A tryptophan set among leucines, valines and an isoleucine is the landmark of this largely helical site. It belongs to a protein from Agaricomycetes fungi that contains the C-terminal oligomerisation domain of the co-chaperone HscB. The binder was a helical miniprotein of 76 residues. All structures and outcomes here were computed, and none was measured in an experiment.

Target sequence: MSYHEVMGFNYQPNPFQLDHSTLRARFLALQRLVHPDRWAVKSPTSGEIAARVSEAVNTINSHLSNPFLRTAYILQREGVASESESILDDPDVVMEVMEVREALEEAESEEEVERIRLQNQERLKAVEAELSQLVAAKAWDSVATAATRLKYLQGIEQAARAWPHSVHDH

Starting binder: DDDEDEELAEEFQEALEEFIESYAEEAEESGSEVTLEEVAEALRKFFESKLDSLGGKSAKEKYSRALDALVELLEQ

Predicted complex (target, then binder):
């Protein structure tokens, strides 16, 4: 069973590797077909059925479109221990992330924030490339570690986009 | 391969549209109440008949996996 096949992708050989623009196009096409507004005008029954299917499609897209959520889904499907929050708290990663977040708090211009964001984007690209290789190798412990870094880097991206109002995001 | 995957994705989407249309008509004609369990069962039966008409083992496996994921979410 796999979310990938609903969106027309193969789960194997690499469930992390999928084309984002293809995913978006297929998601939009599915929503056009099953959006409850389209069906409700035909009958209340068809609108209700379409709403249930549309909700399922939204759930699948949210997991596959976000690289961290995609990785978490893959780990769950592969039966990796999901309750290990200790994997999520690598102290070296936490320290590096805190340094970047402090730099965002101390930033005095949008130009400085953009520089931090662009550096963070390069780190995001590197971790995603690493995840693709680790998933292909089925190195699940390393996948979980890289996923933690990815989550923190996504948090930095969100904080940079929300600047200067990001000071309360721990 | 890309063309085959795109055609399968379009075929799955068209089957889903057909399901919604045909099941809603059936439910309204019989006066049946639409519940999550009934929708999930009807969807499973509909696609099982589609799988019987498919000639390719790869297509059958892909449809079956997609169906299982949708049914599981609908039953939640």
């Amino acid at each position: 069973m796999s979310y990938h096949e609903v969106m027309g992708f193969n789960y194997q050989p690499n469930p992390f590797q999928l084309d984002h623009s293809t995913l978006r196009a297929r998601f939009l096409a599915l929503q056009r077909l099953v959006h409850p507004d389209r069906w409700a005008v035909k009958s209340p029954t068809s609108g209700e059925i379409a709403a249930r299917v549309s909700e399922a499609v939204n759930t699948i897209n949210s997991h596959l479109s976000n690289p961290f959520l995609r990785t978490a889904y893959i780990l769950q499907r592969e039966g990796v221990a999901s309750e290990s929050e200790s994997i999520l708290d690598d102290p070296d990663v936490v320290m590096e992330v805190m340094e970047v977040r402090e730099a965002l708090e101390e930033a005095e211009s949008e130009e400085e924030v953009e520089r931090i964001r662009l550096q963070n984007q390069e780190r995001l690209k590197a971790v995603e490339a690493e995840l693709s290789q680790l998933v292909a190798a089925k190195a699940w412990d390393s996948v979980a570690t890289a996923a933690t870094r990815l989550k923190y880097l996504q948090g930095i991206e969100q904080a940079a986009r929300a600047w200067p109002h990001s000071v309360h995001d721990h | 391969d890309d063309d085959e995957d795109e055609e399968l994705a379009e075929e799955f989407q068209e089957a889903l549209e057909e399901f919604i249309e045909s099941y809603a008509e059936e439910a309204e004609e019989s006066g049946s109440e639409v519940t999550l369990e009934e929708v999930a069962e009807a969807l499973r039966k509909f696609f099982e008949s589609k799988l019987d008409s498919l000639g390719g083992k790869s297509a059958k496996e892909k449809y079956s996996r997609a169906l299982d994921a949708l049914v599981e979410l609908l039953e939640q």

Each step swapped one or more binder residues in the template, the best design up to that point.

## Step 1: Ile20Thr/Glu21Arg/Glu72Arg

Ile20, on the binder's first helix, lay against the target's Val34, Trp39, Ile49 and Ala50. Glu21 also touched Trp39, and Glu72 on the third helix met the target's Met1. The triple mutation was predicted to compromise affinity. No reliable bound arrangement emerged. A smaller, polar threonine may have suited the hydrophobic patch poorly, but its effect could not be separated from the two charge reversals.

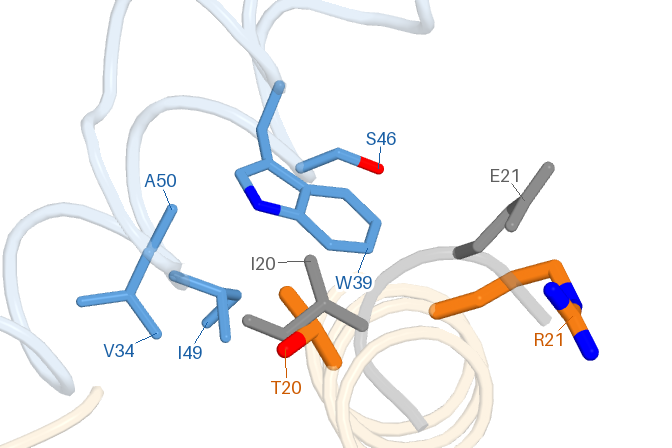
Ile20Thr and Glu21Arg near the target's Val34, Trp39 and Ile49, with old side chains gray, new ones orange and target residues blue. These views use one predicted model apiece and draw its polar contacts as dashes; the text counts only contacts that most of the models share.

## Step 2: Ala9Leu

Ala9, early in the first helix, touched the target's Arg26. The mutant was expected to bind more avidly than the template, and it took over that role. Leucine kept Arg26 and reached the target's Gly8, while the binder's Lys62 let go of Gly8 and its Phe12 left the target's Val6. The longer side chain probably filled space that alanine had left open.

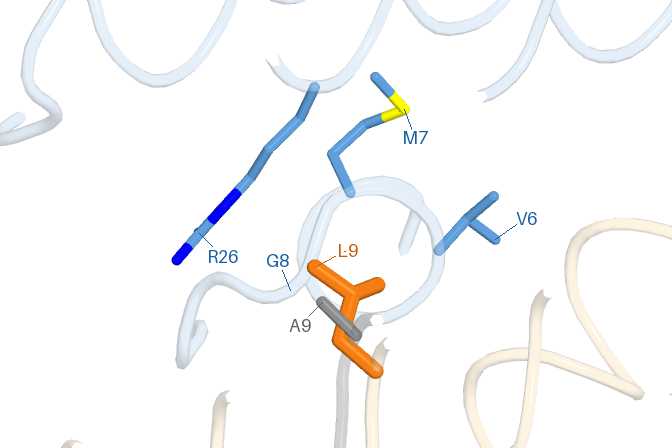
Ala9Leu beside the target's Met7, Gly8 and Arg26.

## Step 3: Phe19Gln

Phe19, also on the first helix, only grazed the target's Ile49. In the model, the variant looked like a far worse binder than the template. It found no dependable placement on the target. So faint a contact hardly explained this, and the ring may instead have supported the binder's own hydrophobic core.

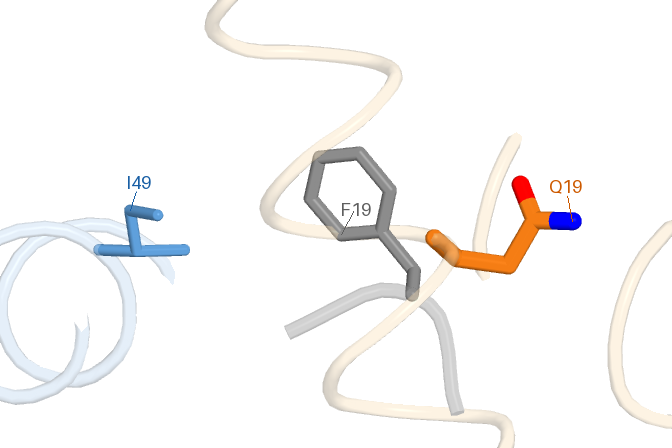
Phe19Gln near the target's Ile49.

## Step 4: Leu74Gln

Leu74, near the end of the third helix, rested on the target's Arg52. Relative to the template, the swap made the predicted interaction weaker. The binder docked differently, with glutamine touching the target's Ala29 and Arg32 and hydrogen bonding to the Ala29 backbone. The original placement seemed to prefer a nonpolar group against the hydrocarbon stem of Arg52.

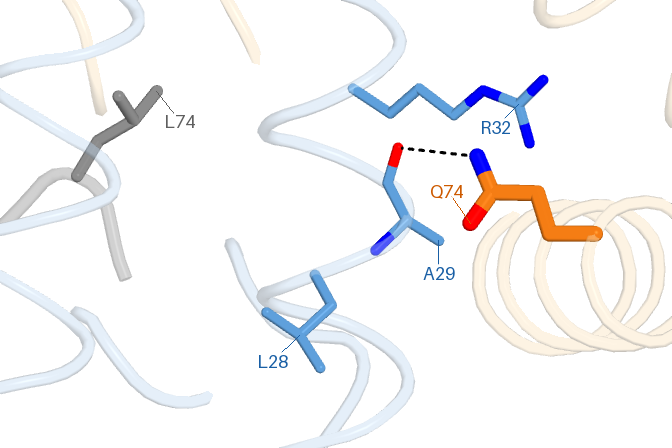
Leu74Gln with the target's Leu28, Ala29 and Arg32.

## Step 5: Leu70Tyr

Leu70, in the third helix, contacted the target's Val6. The mutation cut predicted affinity sharply. The binder adopted another orientation, in which tyrosine met the target's Ala29 and Leu33. A rigid ring tipped with a hydroxyl was probably too bulky or too polar for the space beside Val6.

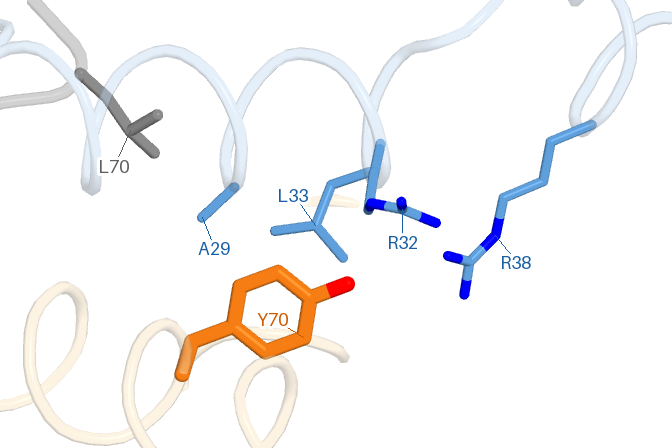
Leu70Tyr with the target's Ala29, Arg32 and Leu33.

## Step 6: Ile20Phe

The binder's Ile20 sat among the target's Val34, Trp39, Ile49 and Ala50. The mutant was expected to bind much less avidly than the template. The model could not place it with confidence. Because phenylalanine is also hydrophobic, the likely problem was fit, with a broad, flat ring replacing a compact branched chain.

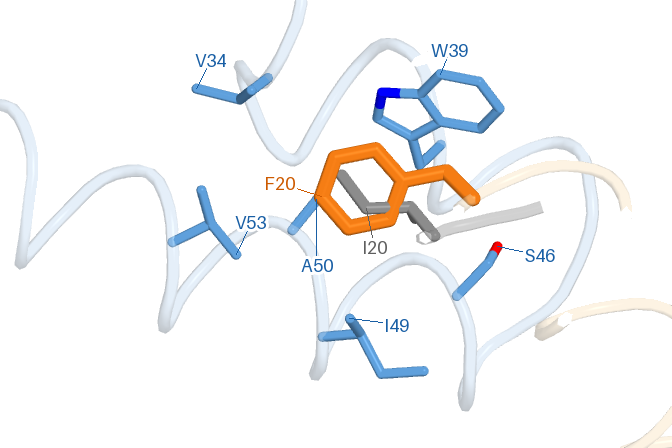
Ile20Phe amid the target's Val34, Trp39, Ile49 and Ala50.

## Step 7: Lys62Glu

Lys62, on the third helix, formed a hydrogen bond with the target's Asn10. The variant looked, by prediction, like a far poorer binder than the template. No convincing complex was obtained. Glutamate could not donate that hydrogen bond, and its negative charge may have been repelled by the target's nearby Glu5.

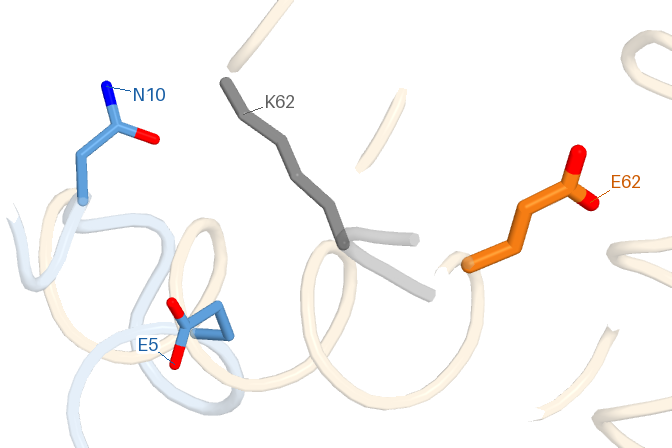
Lys62Glu near the target's Glu5 and Asn10.

## Step 8: Gln13Ile

Gln13, on the first helix, lay across the target's Leu30 and Leu33. The swap weakened the modelled interaction relative to the template. The binder settled in a different position, where isoleucine touched only Leu33. Hydrophobic neighbors did not guarantee a benefit from a hydrophobic residue, perhaps because branching close to the backbone was awkward here.

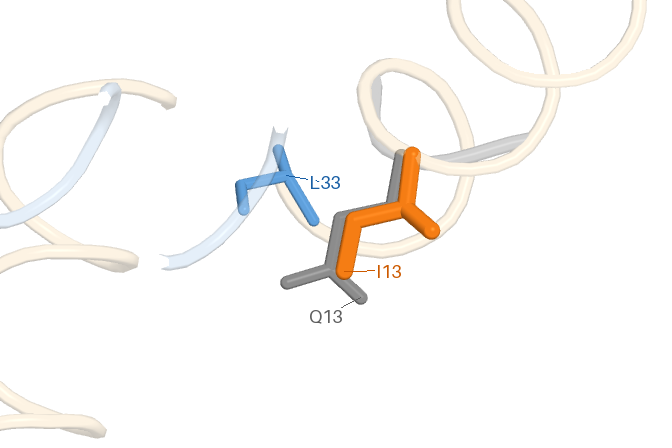
Gln13Ile beside the target's Leu33.

## Step 9: Ala69Pro

Ala69, within the third helix, touched the target's Tyr3. The mutation was predicted to lower affinity. Proline nevertheless reached more of the target, adding Met1, Ser2 and Val6. Elsewhere, the binder's Ile20 gained the target's Ser46, and its Leu16 lost the target's Val34 and Val53. Proline lacks the amide hydrogen needed for helical hydrogen bonding, so strain may have outweighed the added contact.

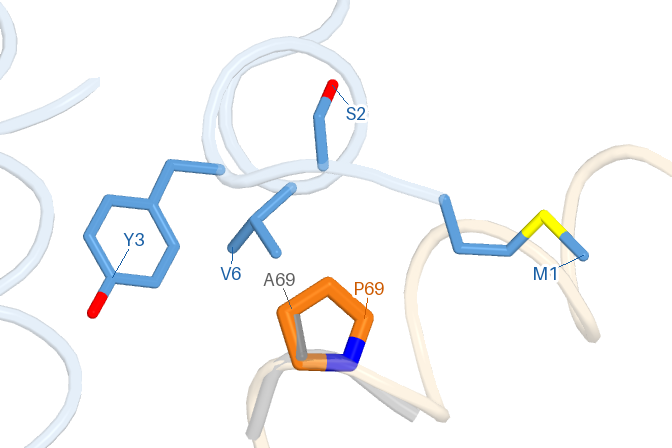
Ala69Pro against the target's Met1, Ser2, Tyr3 and Val6.

## Step 10: Ile20Ala

This swap shortened the binder side chain lodged between the target's Val34, Trp39, Ile49 and Ala50. The mutant was expected to bind far less avidly than the template. Its position on the target was uncertain, and a lone methyl group presumably left the patch unfilled. Together with the phenylalanine result, this suggested a space closely matched to isoleucine.

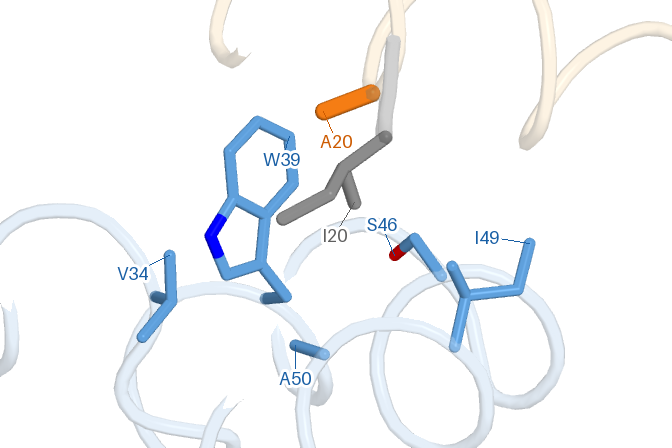
Ile20Ala amid the target's Val34, Trp39, Ile49 and Ala50.

## Step 11: Leu36Ala

Leu36, on the second helix, leaned on the target's Arg52. In the model, the variant looked like a better binder, and it became the template, with Leu9 retained. Alanine still touched Arg52. The binder's loop residue Val34 now met the target's Glu48 and hydrogen bonded to Arg52 through its backbone, although the binder's Leu16 lost the target's Val34 and Val53. Removing bulk may have let the loop approach more closely.

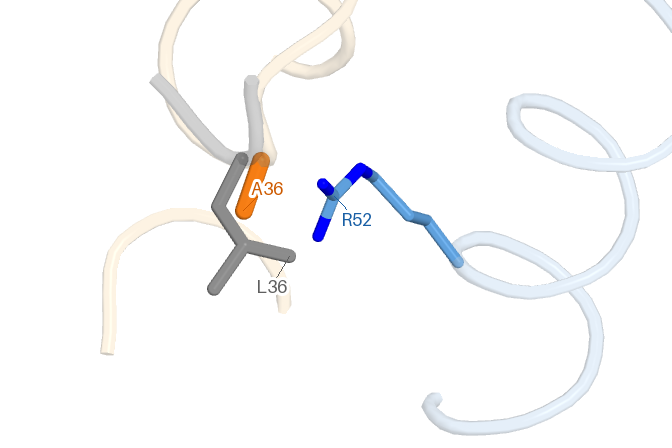
Leu36Ala beside the target's Arg52.

## Step 12: Leu73Asp

Leu73, on the third helix, nestled among the target's Tyr3, Ala56, Thr59 and Ile60. Relative to the template, the swap made the computed interaction much weaker. Aspartate held no lasting contact, and the binder slid. Its Leu9 left the target's Met7, Gly8 and Arg26, while its Phe12 and Leu16 moved onto the target's Leu33. The cost of burying a carboxylate in a mostly nonpolar hollow was the likely cause.

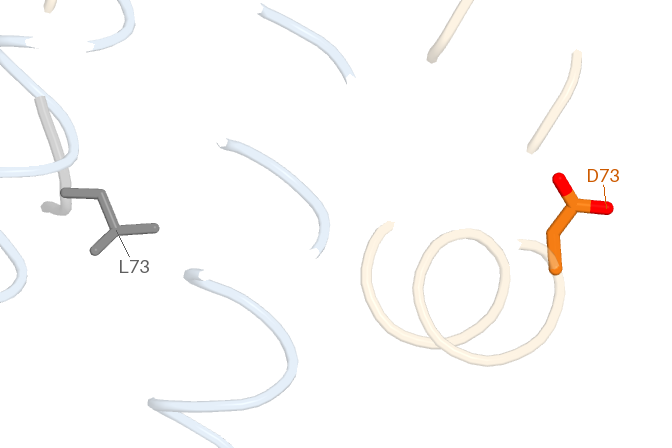
Leu73Asp on the binder, with no target residue near enough to be drawn.

## Step 13: Lys62Leu/Asp68Trp/Ala69Met

On the third helix, Lys62 hydrogen bonded to the target's Asn10, Asp68 touched its Met1 and Ala69 its Tyr3. Together the mutations were predicted to compromise affinity severely. The binder shifted, and Leu62 had no stable partner. Trp68 stayed on Met1, while Met69 met the target's Val6 in place of Tyr3. Either the missing hydrogen bond or the added bulk could have been responsible.

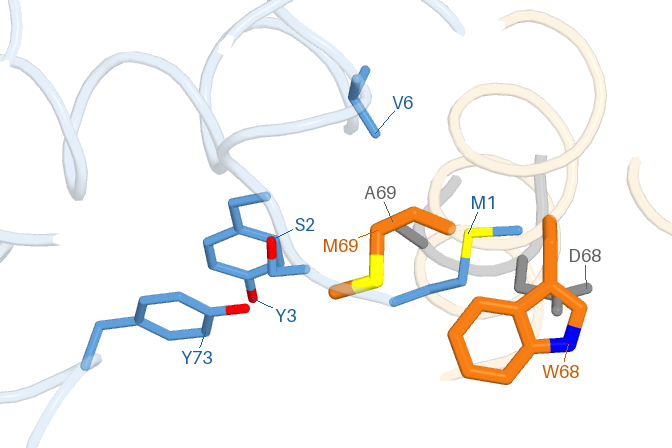
Asp68Trp and Ala69Met near the target's Met1, Tyr3 and Val6.

## Step 14: Leu73Ala

The binder's Leu73 occupied the hollow lined by the target's Tyr3, Ala56, Thr59 and Ile60. The mutant was expected to bind about as well as the template, which kept its leucine. Alanine retained all of these partners but Thr59. The binder's neighboring Leu74 gained Ala56, while its Leu70 lost the target's Val6. This tolerance suggested that aspartate had suffered from its charge more than from its size.

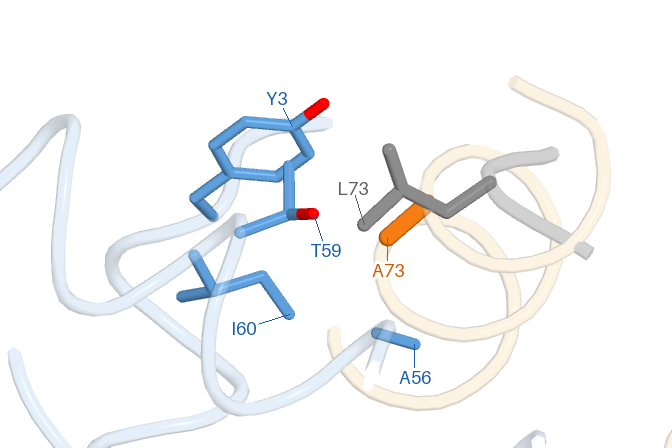
Leu73Ala among the target's Tyr3, Ala56, Thr59 and Ile60.

## Step 15: Gln13His/Tyr23Phe/Leu74Ile

In the template, Gln13 touched the target's Leu30, Tyr23 its Ile49 and Leu74 its Arg52. The triple variant looked like a better binder in the model, and all three swaps were carried forward. Each kept its partner. His13 added a hydrogen bond to the backbone of the target's Val6, and Ile74 reached the target's Val53. The binder's Arg65 also gained a backbone-to-backbone hydrogen bond with the target's Ser2. Polar anchoring and closer nonpolar packing may both have helped, but no swap was tested alone.

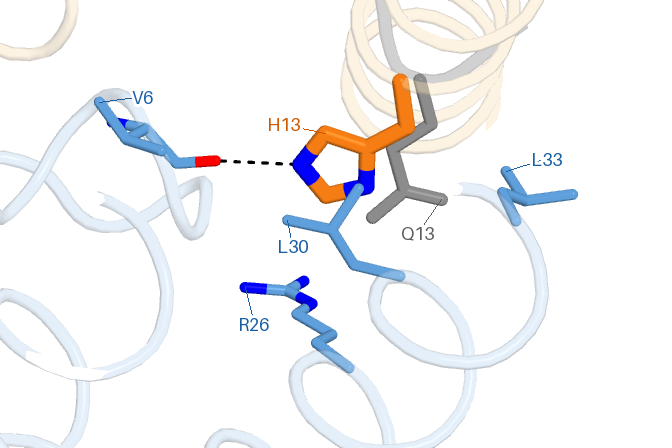
Gln13His near the target's Val6, Arg26, Leu30 and Leu33.

## Step 16: Leu9Val/Glu17Asp/Ala69Val

Leu9 contacted the target's Met7, Gly8 and Arg26, Glu17 its Leu33 and Trp39, and Ala69 its Met1, Ser2 and Tyr3. Relative to the template, the swaps made the predicted interaction weaker. Those contacts all survived. Asp17 even added a salt bridge to the target's Arg38, and Val69 reached its Val6. However, the binder's Arg65 lost its backbone bond to Ser2, and its Leu73 left the target's Thr59. The contacts gave no clear explanation, though valine and aspartate generally favor helices less than the residues they replaced.

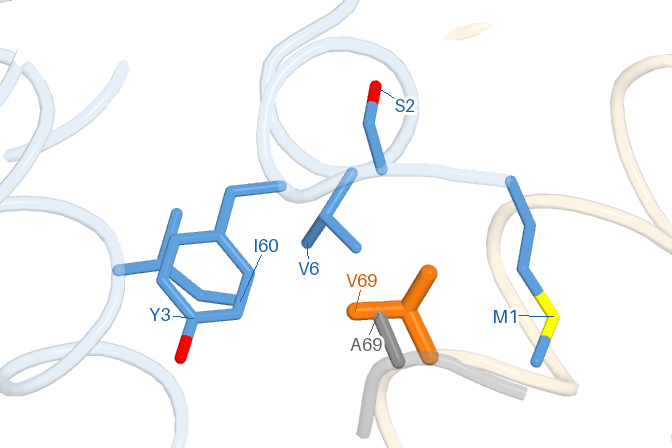
Ala69Val against the target's Met1, Ser2, Tyr3 and Val6.

## The resulting design

The best design was that of step 15, carrying Ala9Leu/Gln13His/Tyr23Phe/Leu36Ala/Leu74Ile. It was predicted to bind far better than the starting binder, and its interface was modelled with confidence.

Final binder: DDDEDEELLEEFHEALEEFIESFAEEAEESGSEVTAEEVAEALRKFFESKLDSLGGKSAKEKYSRALDALVELIEQ

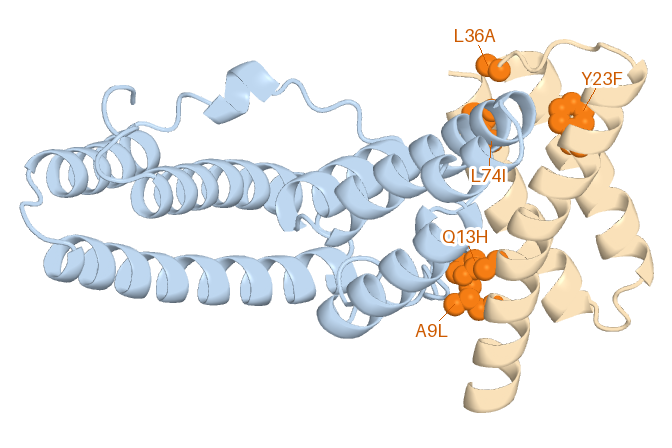
The final complex, with the target pale blue, the binder pale orange and side chains that differ from the start as orange spheres.

## What the target wanted

On the binder's first helix, the predictions favored isoleucine at position 20, fitted against the target's Val34, Trp39, Ile49 and Ala50, over both a larger and a smaller side chain. They also favored leucine at 9, against the target's Gly8 and Arg26, and keeping phenylalanine at 19. On the second helix, alanine at 36 was preferred to leucine beside the target's Arg52.

On the third helix, the predictions favored lysine at 62, alanine at 69, leucine at 70 and a nonpolar residue at 73, where leucine and alanine served about equally. His13, Phe23 and Ile74 were supported only as a group.

The predictions argued against acidic residues at 62 and 73, glutamine at 19 and 74, isoleucine at 13, proline at 69 and tyrosine at 70. Overall, they favored well-fitted nonpolar side chains on intact helices, with hydrogen bonds alongside, rather than simply more contact.